# Mutations in a minibinder against a Synechococcus Eco29kI family endonuclease

The target was an Eco29kI family restriction endonuclease from Synechococcus.

Target sequence: MDYPSVELPPTDPFDGVGVYTIHYQGDFPSYANMADEEPIYVGKAEPRGRRQGRTGHSCQLPILHGRLREHAASLEAVNNLKLSDFRCRWLVLDPVWIGLTEQVLIAVYRPIWNSVVDGFGNHDPGSGRRNQRRSPWDTLHKGRQWAESLRDSQFSADQIMGNIAMHRAGRNSA

Starting binder sequence: MDKMERFAEIFEAAADGADEEIENLSKEEIKFMKKILEKYIEKAKNVKNPEEAIEMLKEMDAEIQKLREERRKQ

The predicted pose of the binder on its target:
Amino acid sequence: MDYPSVELPPTDPFDGVGVYTIHYQGDFPSYANMADEEPIYVGKAEPRGRRQGRTGHSCQLPILHGRLREHAASLEAVNNLKLSDFRCRWLVLDPVWIGLTEQVLIAVYRPIWNSVVDGFGNHDPGSGRRNQRRSPWDTLHKGRQWAESLRDSQFSADQIMGNIAMHRAGRNSA
Amino acid sequence: MDKMERFAEIFEAAADGADEEIENLSKEEIKFMKKILEKYIEKAKNVKNPEEAIEMLKEMDAEIQKLREERRKQ
């Protein structure tokens, strides 16, 4: 399996499960000077349902591709990021390796959206669960409609940007 | 360098814990995973950069596919 950098979402659909990285090349100040190979986010797409029934690269459904399209929709919804500034890479993997690979890539890269600014990977919690506080991610990057109805975050956007700066300087190893 | 030390630690912990119950894996899959992890422990300690880590993970993925194929032929 190749590991190319392509637009987000990938234009050509593909089947399988695995791990992906999202990369940012835009001008949002907190993310300035990120190297091309440095991801801002690492995520995974696992098989649905039971642990059995896998063949070859395990899943025959486009679960990983679908997850990337969900993320593209999230990035398109927010007011201070442009989808065209993002690229992605992925590895179609046997389900056995998905958890380990995600942990490894997060540890190796310490991506901002995994380590400091939580919430990018969240889904709409449903109407019965809208008592939750808005994530740091949705506080910093406003626009996901379901997040607008959540309770305000404990932290301001300025505090979150300060945490990013500390992380990038190596003082915050969260 | 501390990132690559972290990689080795996670890899070793996974190898040590591979006999534990894992939500999405069958007992047979855990056995395959453990066998492959033990084979790659020393290589994991010598990985120098993220690209080598990715290549090692791709090798491990090919190994599990071989074990699954061998199982089906039985």
């Amino acid at each position: 399996m190749d590991y190319p950098s392509v637009e987000l979402p990938p234009t050509d659909p593909f089947d399988g499960v695995g791990v992906y990285t999202i990369h940012y090349q835009g001008d949002f100040p907190s993310y300035a000077n990120m190297a091309d190979e440095e991801p801002i986010y690492v995520g995974k797409a696992e098989p649905r349902g039971r642990r059995q029934g896998r063949t070859g690269h395990s899943c025959q459904l486009p679960i990983l591709h679908g997850r990337l399209r969900e993320h593209a929709a999230s990035l398109e919804a927010v007011n201070n990021l442009k989808l065209s500034d993002f690229r992605c890479r992925w590895l179609v993997l046997d389900p056995v390796w998905i958890g380990l690979t995600e942990q490894v890539l997060i540890a190796v890269y310490r991506p901002i959206w995994n380590s400091v600014v939580d919430g990018f990977g969240n889904h709409d919690p449903g109407s019965g669960r809208r008592n939750q506080r808005r994530s740091p991610w949705d506080t910093l990057h406003k626009g996901r409609q379901w997040a607008e109805s959540l309770r305000d975050s404990q932290f301001s956007a300025d505090q979150i940007m300060g945490n990013i700066a500390m992380h990038r300087a190596g003082r915050n190893s969260a | 360098m501390d990132k690559m030390e972290r990689f080795a630690e996670i890899f070793e912990a996974a190898a040590d814990g591979a006999d534990e119950e894992i939500e999405n894996l069958s007992k047979e899959e855990i056995k395959f995973m453990k066998k492959i992890l033990e084979k790659y422990i020393e290589k994991a300690k010598n990985v120098k950069n993220p690209e080598e880590a990715i290549e090692m993970l791709k090798e491990m993925d090919a190994e599990i596919q071989k074990l699954r194929e061998e199982r089906r032929k039985q």

All structures and binding effects described here were predicted by computation rather than measured in the laboratory.

## Round 1: F7->N

F7->N, in the binder's first helix, caused a large predicted loss of binding. F7 had rested against target V104 and V108, whereas the mutant could not be placed reliably on the target. A small polar amide was probably a poor substitute for an aromatic ring on these valines.

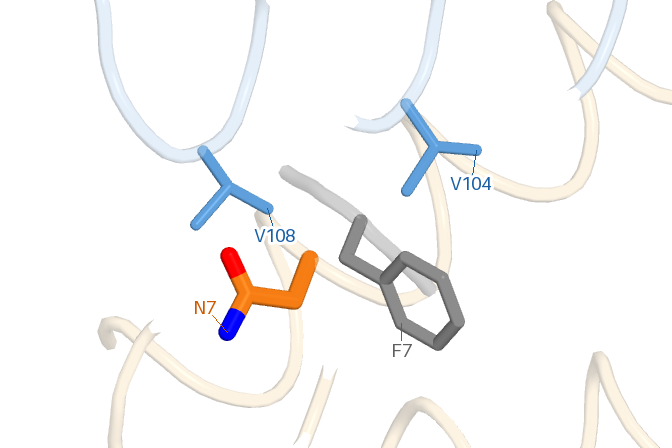
F7->N beside target V104 and V108, with the old side chain gray, the new one orange and target residues blue. These views use one predicted model apiece and draw its polar contacts as dashes; the discussion ignores those that don't recur across predictions.

## Round 2: K3->N

K3->N, also in helix 1, left predicted binding essentially unchanged. Like lysine, asparagine touched target V108, and it added a hydrogen bond to that residue's backbone. The extra bond brought no evident benefit, and the parent sequence was kept.

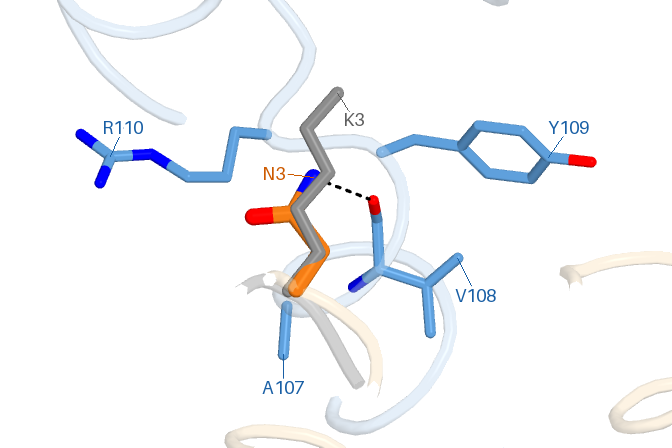
K3->N near target A107, V108, Y109 and R110.

## Round 3: M4->F/E23->R/R68->Q

M4->F/E23->R/R68->Q was predicted to weaken binding. In helix 1, F4 preserved methionine's contact with target V108, while R23 lost glutamate's marginal contact with target R51. In helix 3, neutral Q68 only grazed target D94, with which arginine had formed a salt bridge, and the binder shifted. The broken bridge was a plausible cause, although no mutation was tested alone.

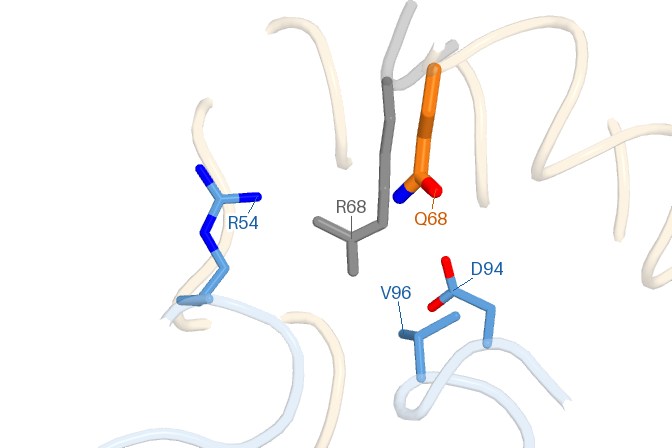
R68->Q near target R54, D94 and V96.

## Round 4: L57->H/D61->N/R68->L

L57->H/D61->N/R68->L, all in helix 3, was predicted to impair binding severely. No dependable complex emerged. In the parent sequence, L57 had contacted target T101, D61 had lain against target L93 and W97 while hydrogen bonding to the D94 backbone, and R68 had paired with D94. Polar histidine at a packing site and the missing positive charge could both have contributed.

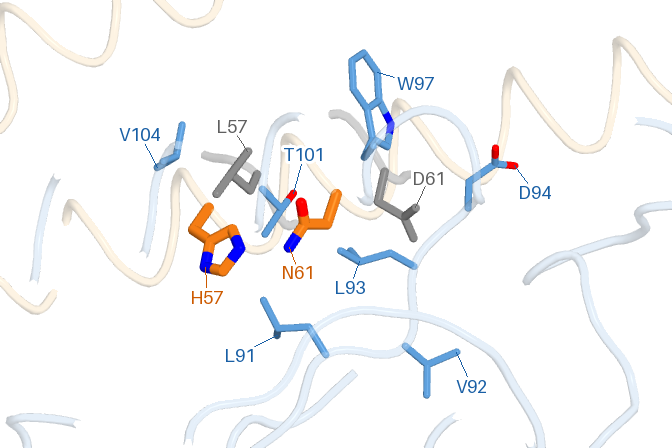
D61->N and L57->H, laid onto the earlier pose, near target L93, D94, W97 and T101.

## Round 5: R6->K/K58->M/D61->N

Predicted binding was about the same with R6->K/K58->M/D61->N, and the parent sequence stood. K6, in helix 1, loosened contact with target A107 but avoided arginine's proximity to the like-charged target R110. M58, in helix 3, traded a hydrogen bond to the target M1 backbone for packing against M1 and D2, while still touching L91. N61 reproduced aspartate's contacts, suggesting that it had not driven the loss in round 4.

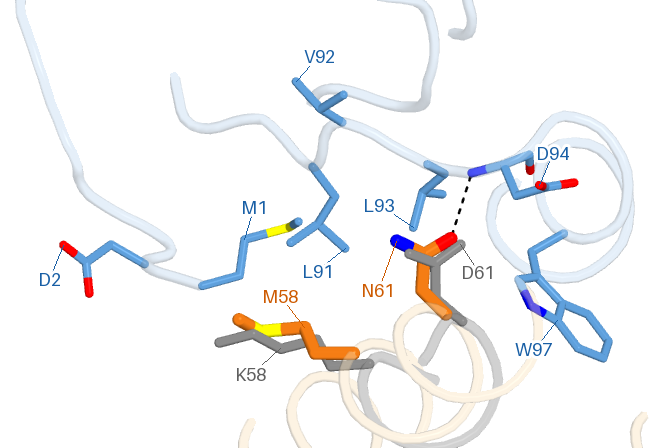
D61->N and K58->M near target M1, D2, L91, L93, D94 and W97.

## Round 6: F11->Q

A large predicted loss followed F11->Q in helix 1. The phenyl ring had packed against target L100, and with glutamine the binder had no well-defined placement. This leucine apparently needed a nonpolar partner.

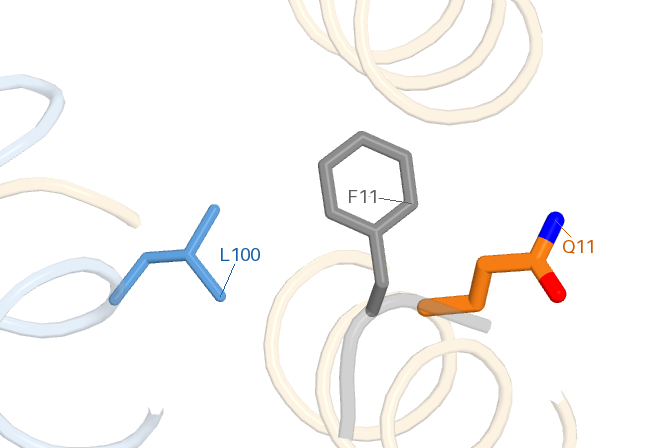
F11->Q, laid onto the earlier pose, beside target L100.

## Round 7: E12->K/M33->A/D61->N

E12->K/M33->A/D61->N was predicted to strengthen binding and became the parent sequence. Position 12, in helix 1, made no consistent target contact before or after. A33, in helix 2, still touched target W97 despite its smaller size. N61 kept its contacts and added a hydrogen bond to the target V92 backbone, while binder R6 no longer approached target R110.

Removing a negative charge beside target D94 may have helped. However, D61->N had also been part of the neutral round 5, and no single mutation could be credited.

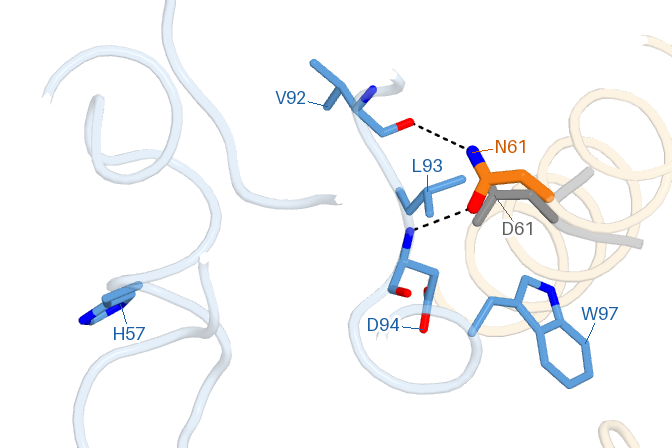
D61->N near target V92, L93, D94 and W97.

## Round 8: A14->M

A14->M, in helix 1, was predicted to weaken binding sharply. Alanine had sat against target Q103, whereas methionine reached L100, and binder I10 moved from target A107 to Q103. The longer side chain may have disturbed the close fit between the two helices.

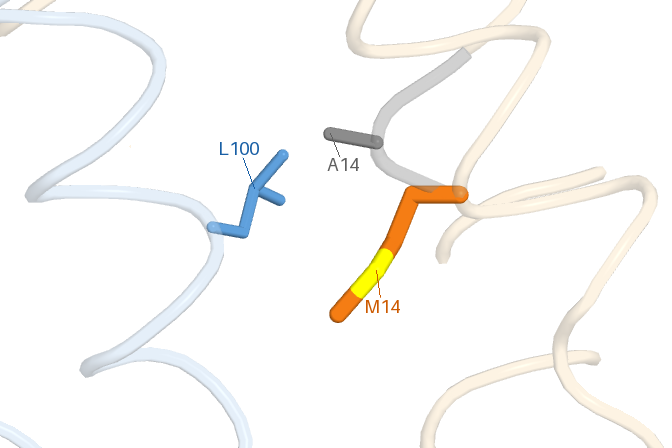
A14->M beside target L100, with the old binder laid onto the new pose.

## Round 9: F11->W

F11->W also produced a large predicted loss. Tryptophan retained the contact with target L100 and extended to V104, so lost packing did not explain the result. Together with round 6, this suggested that the site required phenylalanine's size and shape as well as its nonpolar character.

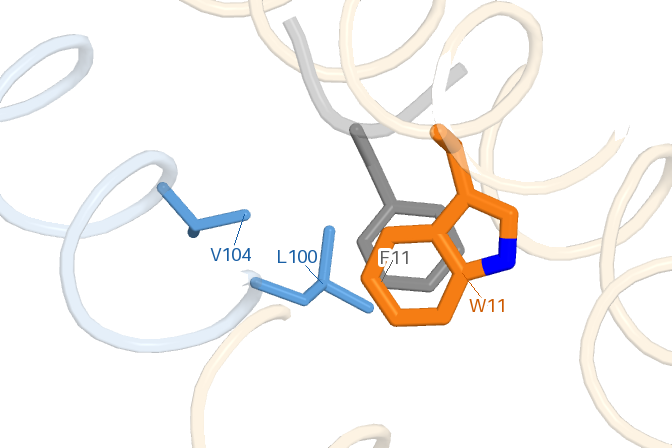
F11->W beside target L100 and V104.

## Round 10: M60->I

M60->I, in helix 3, was predicted to impair binding greatly. Isoleucine still touched target W97, but the hydrogen bond from the binder backbone to W97 disappeared. The binder shifted, and its I36 lost contact with W97 while its L57 gained one. Branching near the backbone probably accommodated the indole less well than flexible methionine had.

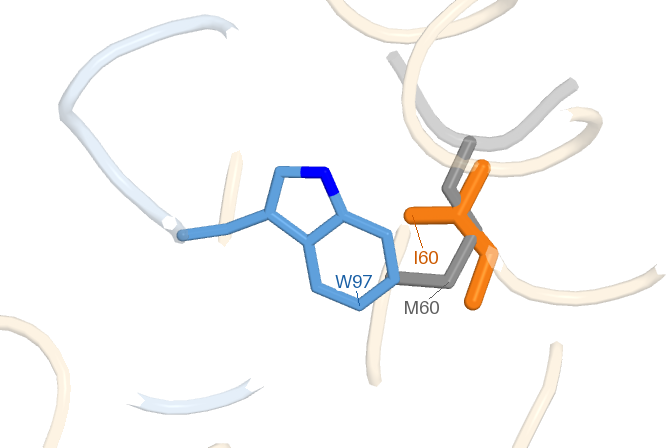
M60->I beside target W97.

## Round 11: E23->S

E23->S, in helix 1, gave a predicted gain and was carried into the parent sequence. Neither glutamate nor serine touched the target consistently, and no contacts changed elsewhere. The interface therefore offered no explanation for the improvement.

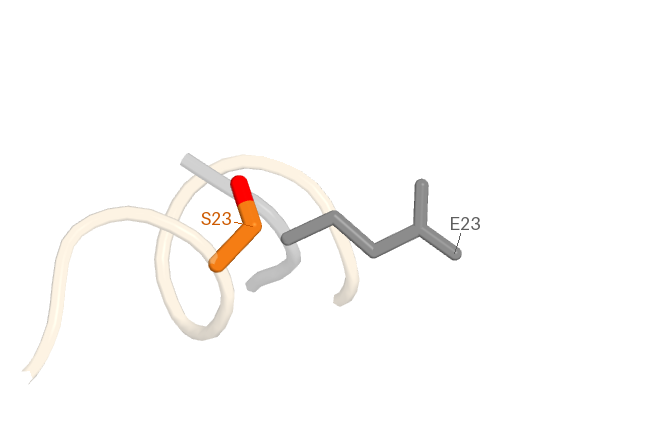
E23->S, with no target residue close enough to be drawn.

## Round 12: K3->N/A53->V/R68->K

K3->N/A53->V/R68->K made no appreciable difference to predicted binding and was not retained. N3 touched target V108, from which K3 had by now drifted. V53, in helix 3, brushed target V104 and L105, where alanine had made no regular contact. K68 maintained the salt bridge to target D94, suggesting that either basic residue could serve.

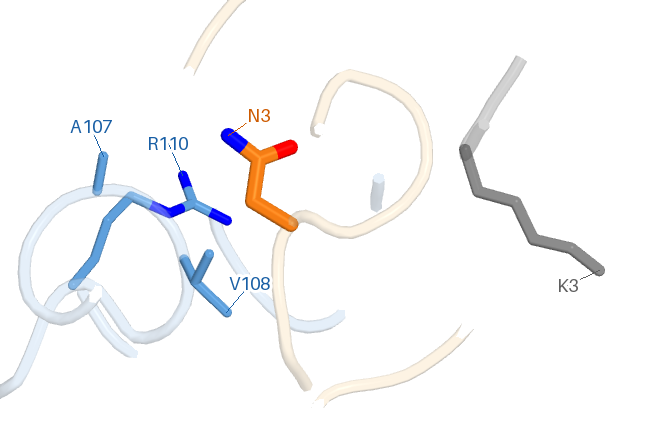
K3->N near target A107, V108 and R110, with the old binder laid onto the new pose.

## Round 13: D16->A/I22->H/K58->M

The combination D16->A/I22->H/K58->M led to a large predicted loss. In helix 1, position 16 remained out of contact, and H22 lost isoleucine's faint contact with target V96. M58 kept target L91 and added D2. The binder shifted, separating its F7 from target V108 and its A14 from target Q103. Because K58->M had been tolerated within round 5, the helix 1 mutations were the likelier causes.

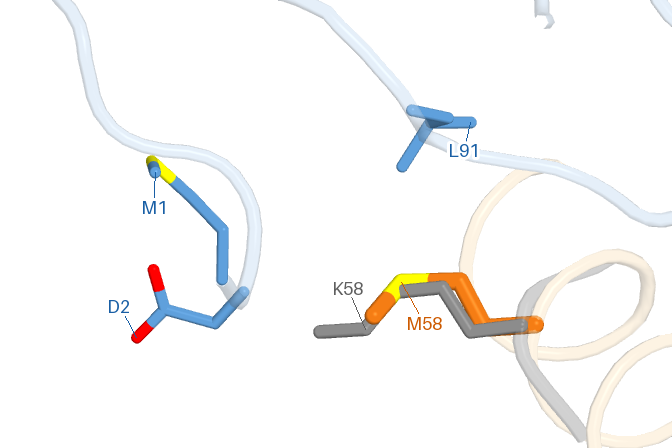
K58->M near target M1, D2 and L91.

## Round 14: K3->N/I22->H/K58->M

K3->N/I22->H/K58->M was predicted to impair binding, though less severely. N3 gained packing and a hydrogen bond to the backbone of target V108, and M58 touched target M1 as well as L91. H22 again lost target V96, and the binder shifted. The other two mutations had appeared in neutral rounds, which pointed to I22->H without isolating it.

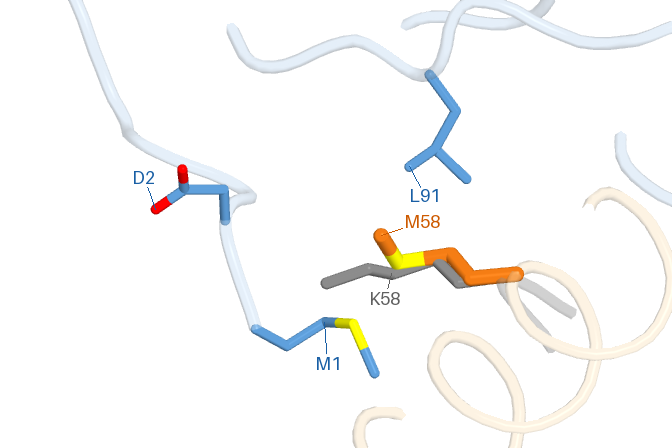
K58->M beside target M1, D2 and L91.

## Round 15: L25->F/A33->Y/P50->R

Binding was predicted to weaken markedly with L25->F/A33->Y/P50->R. F25, in the loop after helix 1, packed against target R54 and V96, where leucine had only skimmed V96. Y33 turned alanine's by then slight contact with target W97 into packing on V96 and W97. R50, in helix 3 of the binder, kept proline's contacts with target V108 and Y109. The contacts did not account for the loss, although crowding or a charge against this nonpolar patch might have contributed.

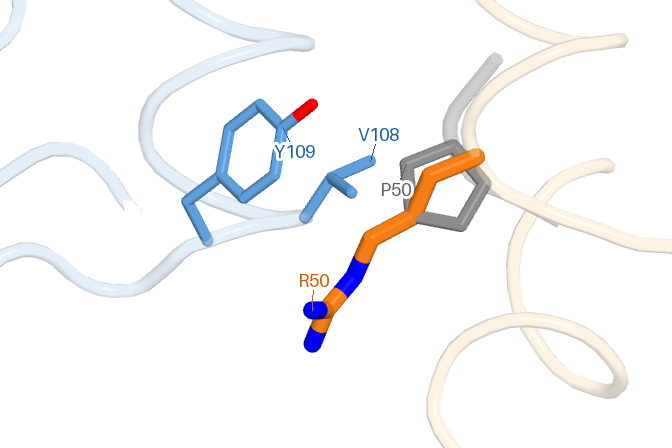
P50->R beside target V108 and Y109.

## Round 16: I22->H

I22->H alone caused a large predicted loss, supporting its role in rounds 13 and 14. The light contact with target V96 vanished, the binder shifted, and its A14 again left target Q103. So faint a contact seemed insufficient to explain the effect, and isoleucine may instead have supported the binder's own helical packing.

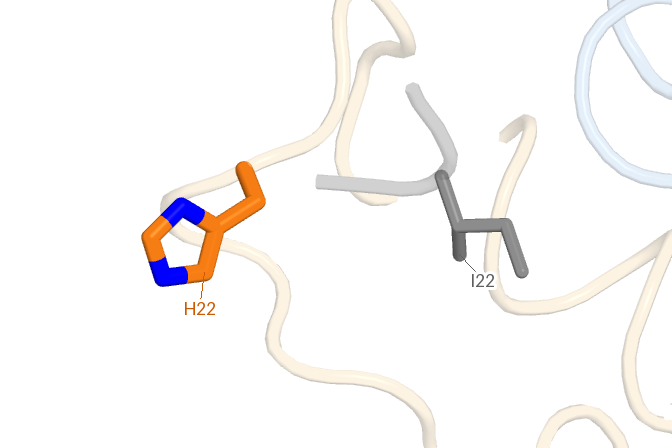
I22->H, with the old binder laid onto the new pose and no target residue close enough to be drawn.

## Final design and the target's preferences

The best design, from round 11, carried E12->K/E23->S/M33->A/D61->N. It had a confidently modelled interface and was predicted to improve binding relative to the start.

Final binder sequence: MDKMERFAEIFKAAADGADEEISNLSKEEIKFAKKILEKYIEKAKNVKNPEEAIEMLKEMNAEIQKLREERRKQ

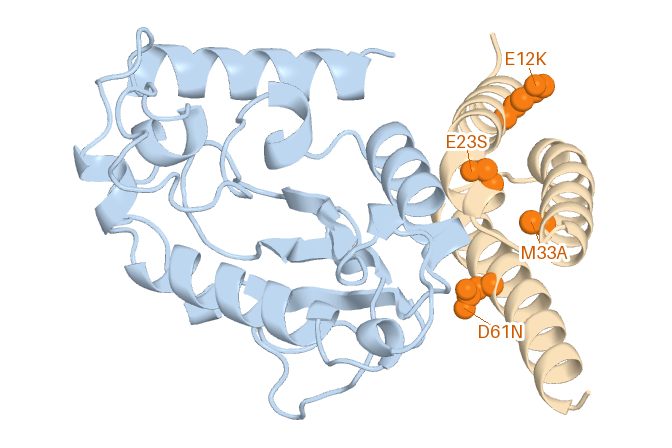
The final complex, with the target pale blue, the binder pale orange and side chains differing from the start as orange spheres.

The predictions favored closely fitted nonpolar side chains along the target helix running from P95 to Y109. Binder F7 covered target V104 and V108, F11 met L100, and a small A14 fitted against L100 and Q103. Binder I10, P50 and L57 extended this surface to target A107, Y109 and T101, respectively.

Target W97 was surrounded by binder I36, L37, M60, N61 and I64, with methionine preferred over isoleucine at position 60. The neighboring target loop suited polar partners: binder N61 bonded to the D94 backbone, Q65 also hydrogen bonded to D94, and arginine or lysine at position 68 supplied a salt bridge. Isoleucine at binder position 22 and serine at 23 were favored despite little or no target contact.

The predictions argued against polar amides at binder positions 7 and 11, extra bulk at 11 and 14, branching at 60 and histidine at 22. Additional contacts often brought no predicted gain, and this target appeared to favor preserving the fit of the existing hydrophobic interface.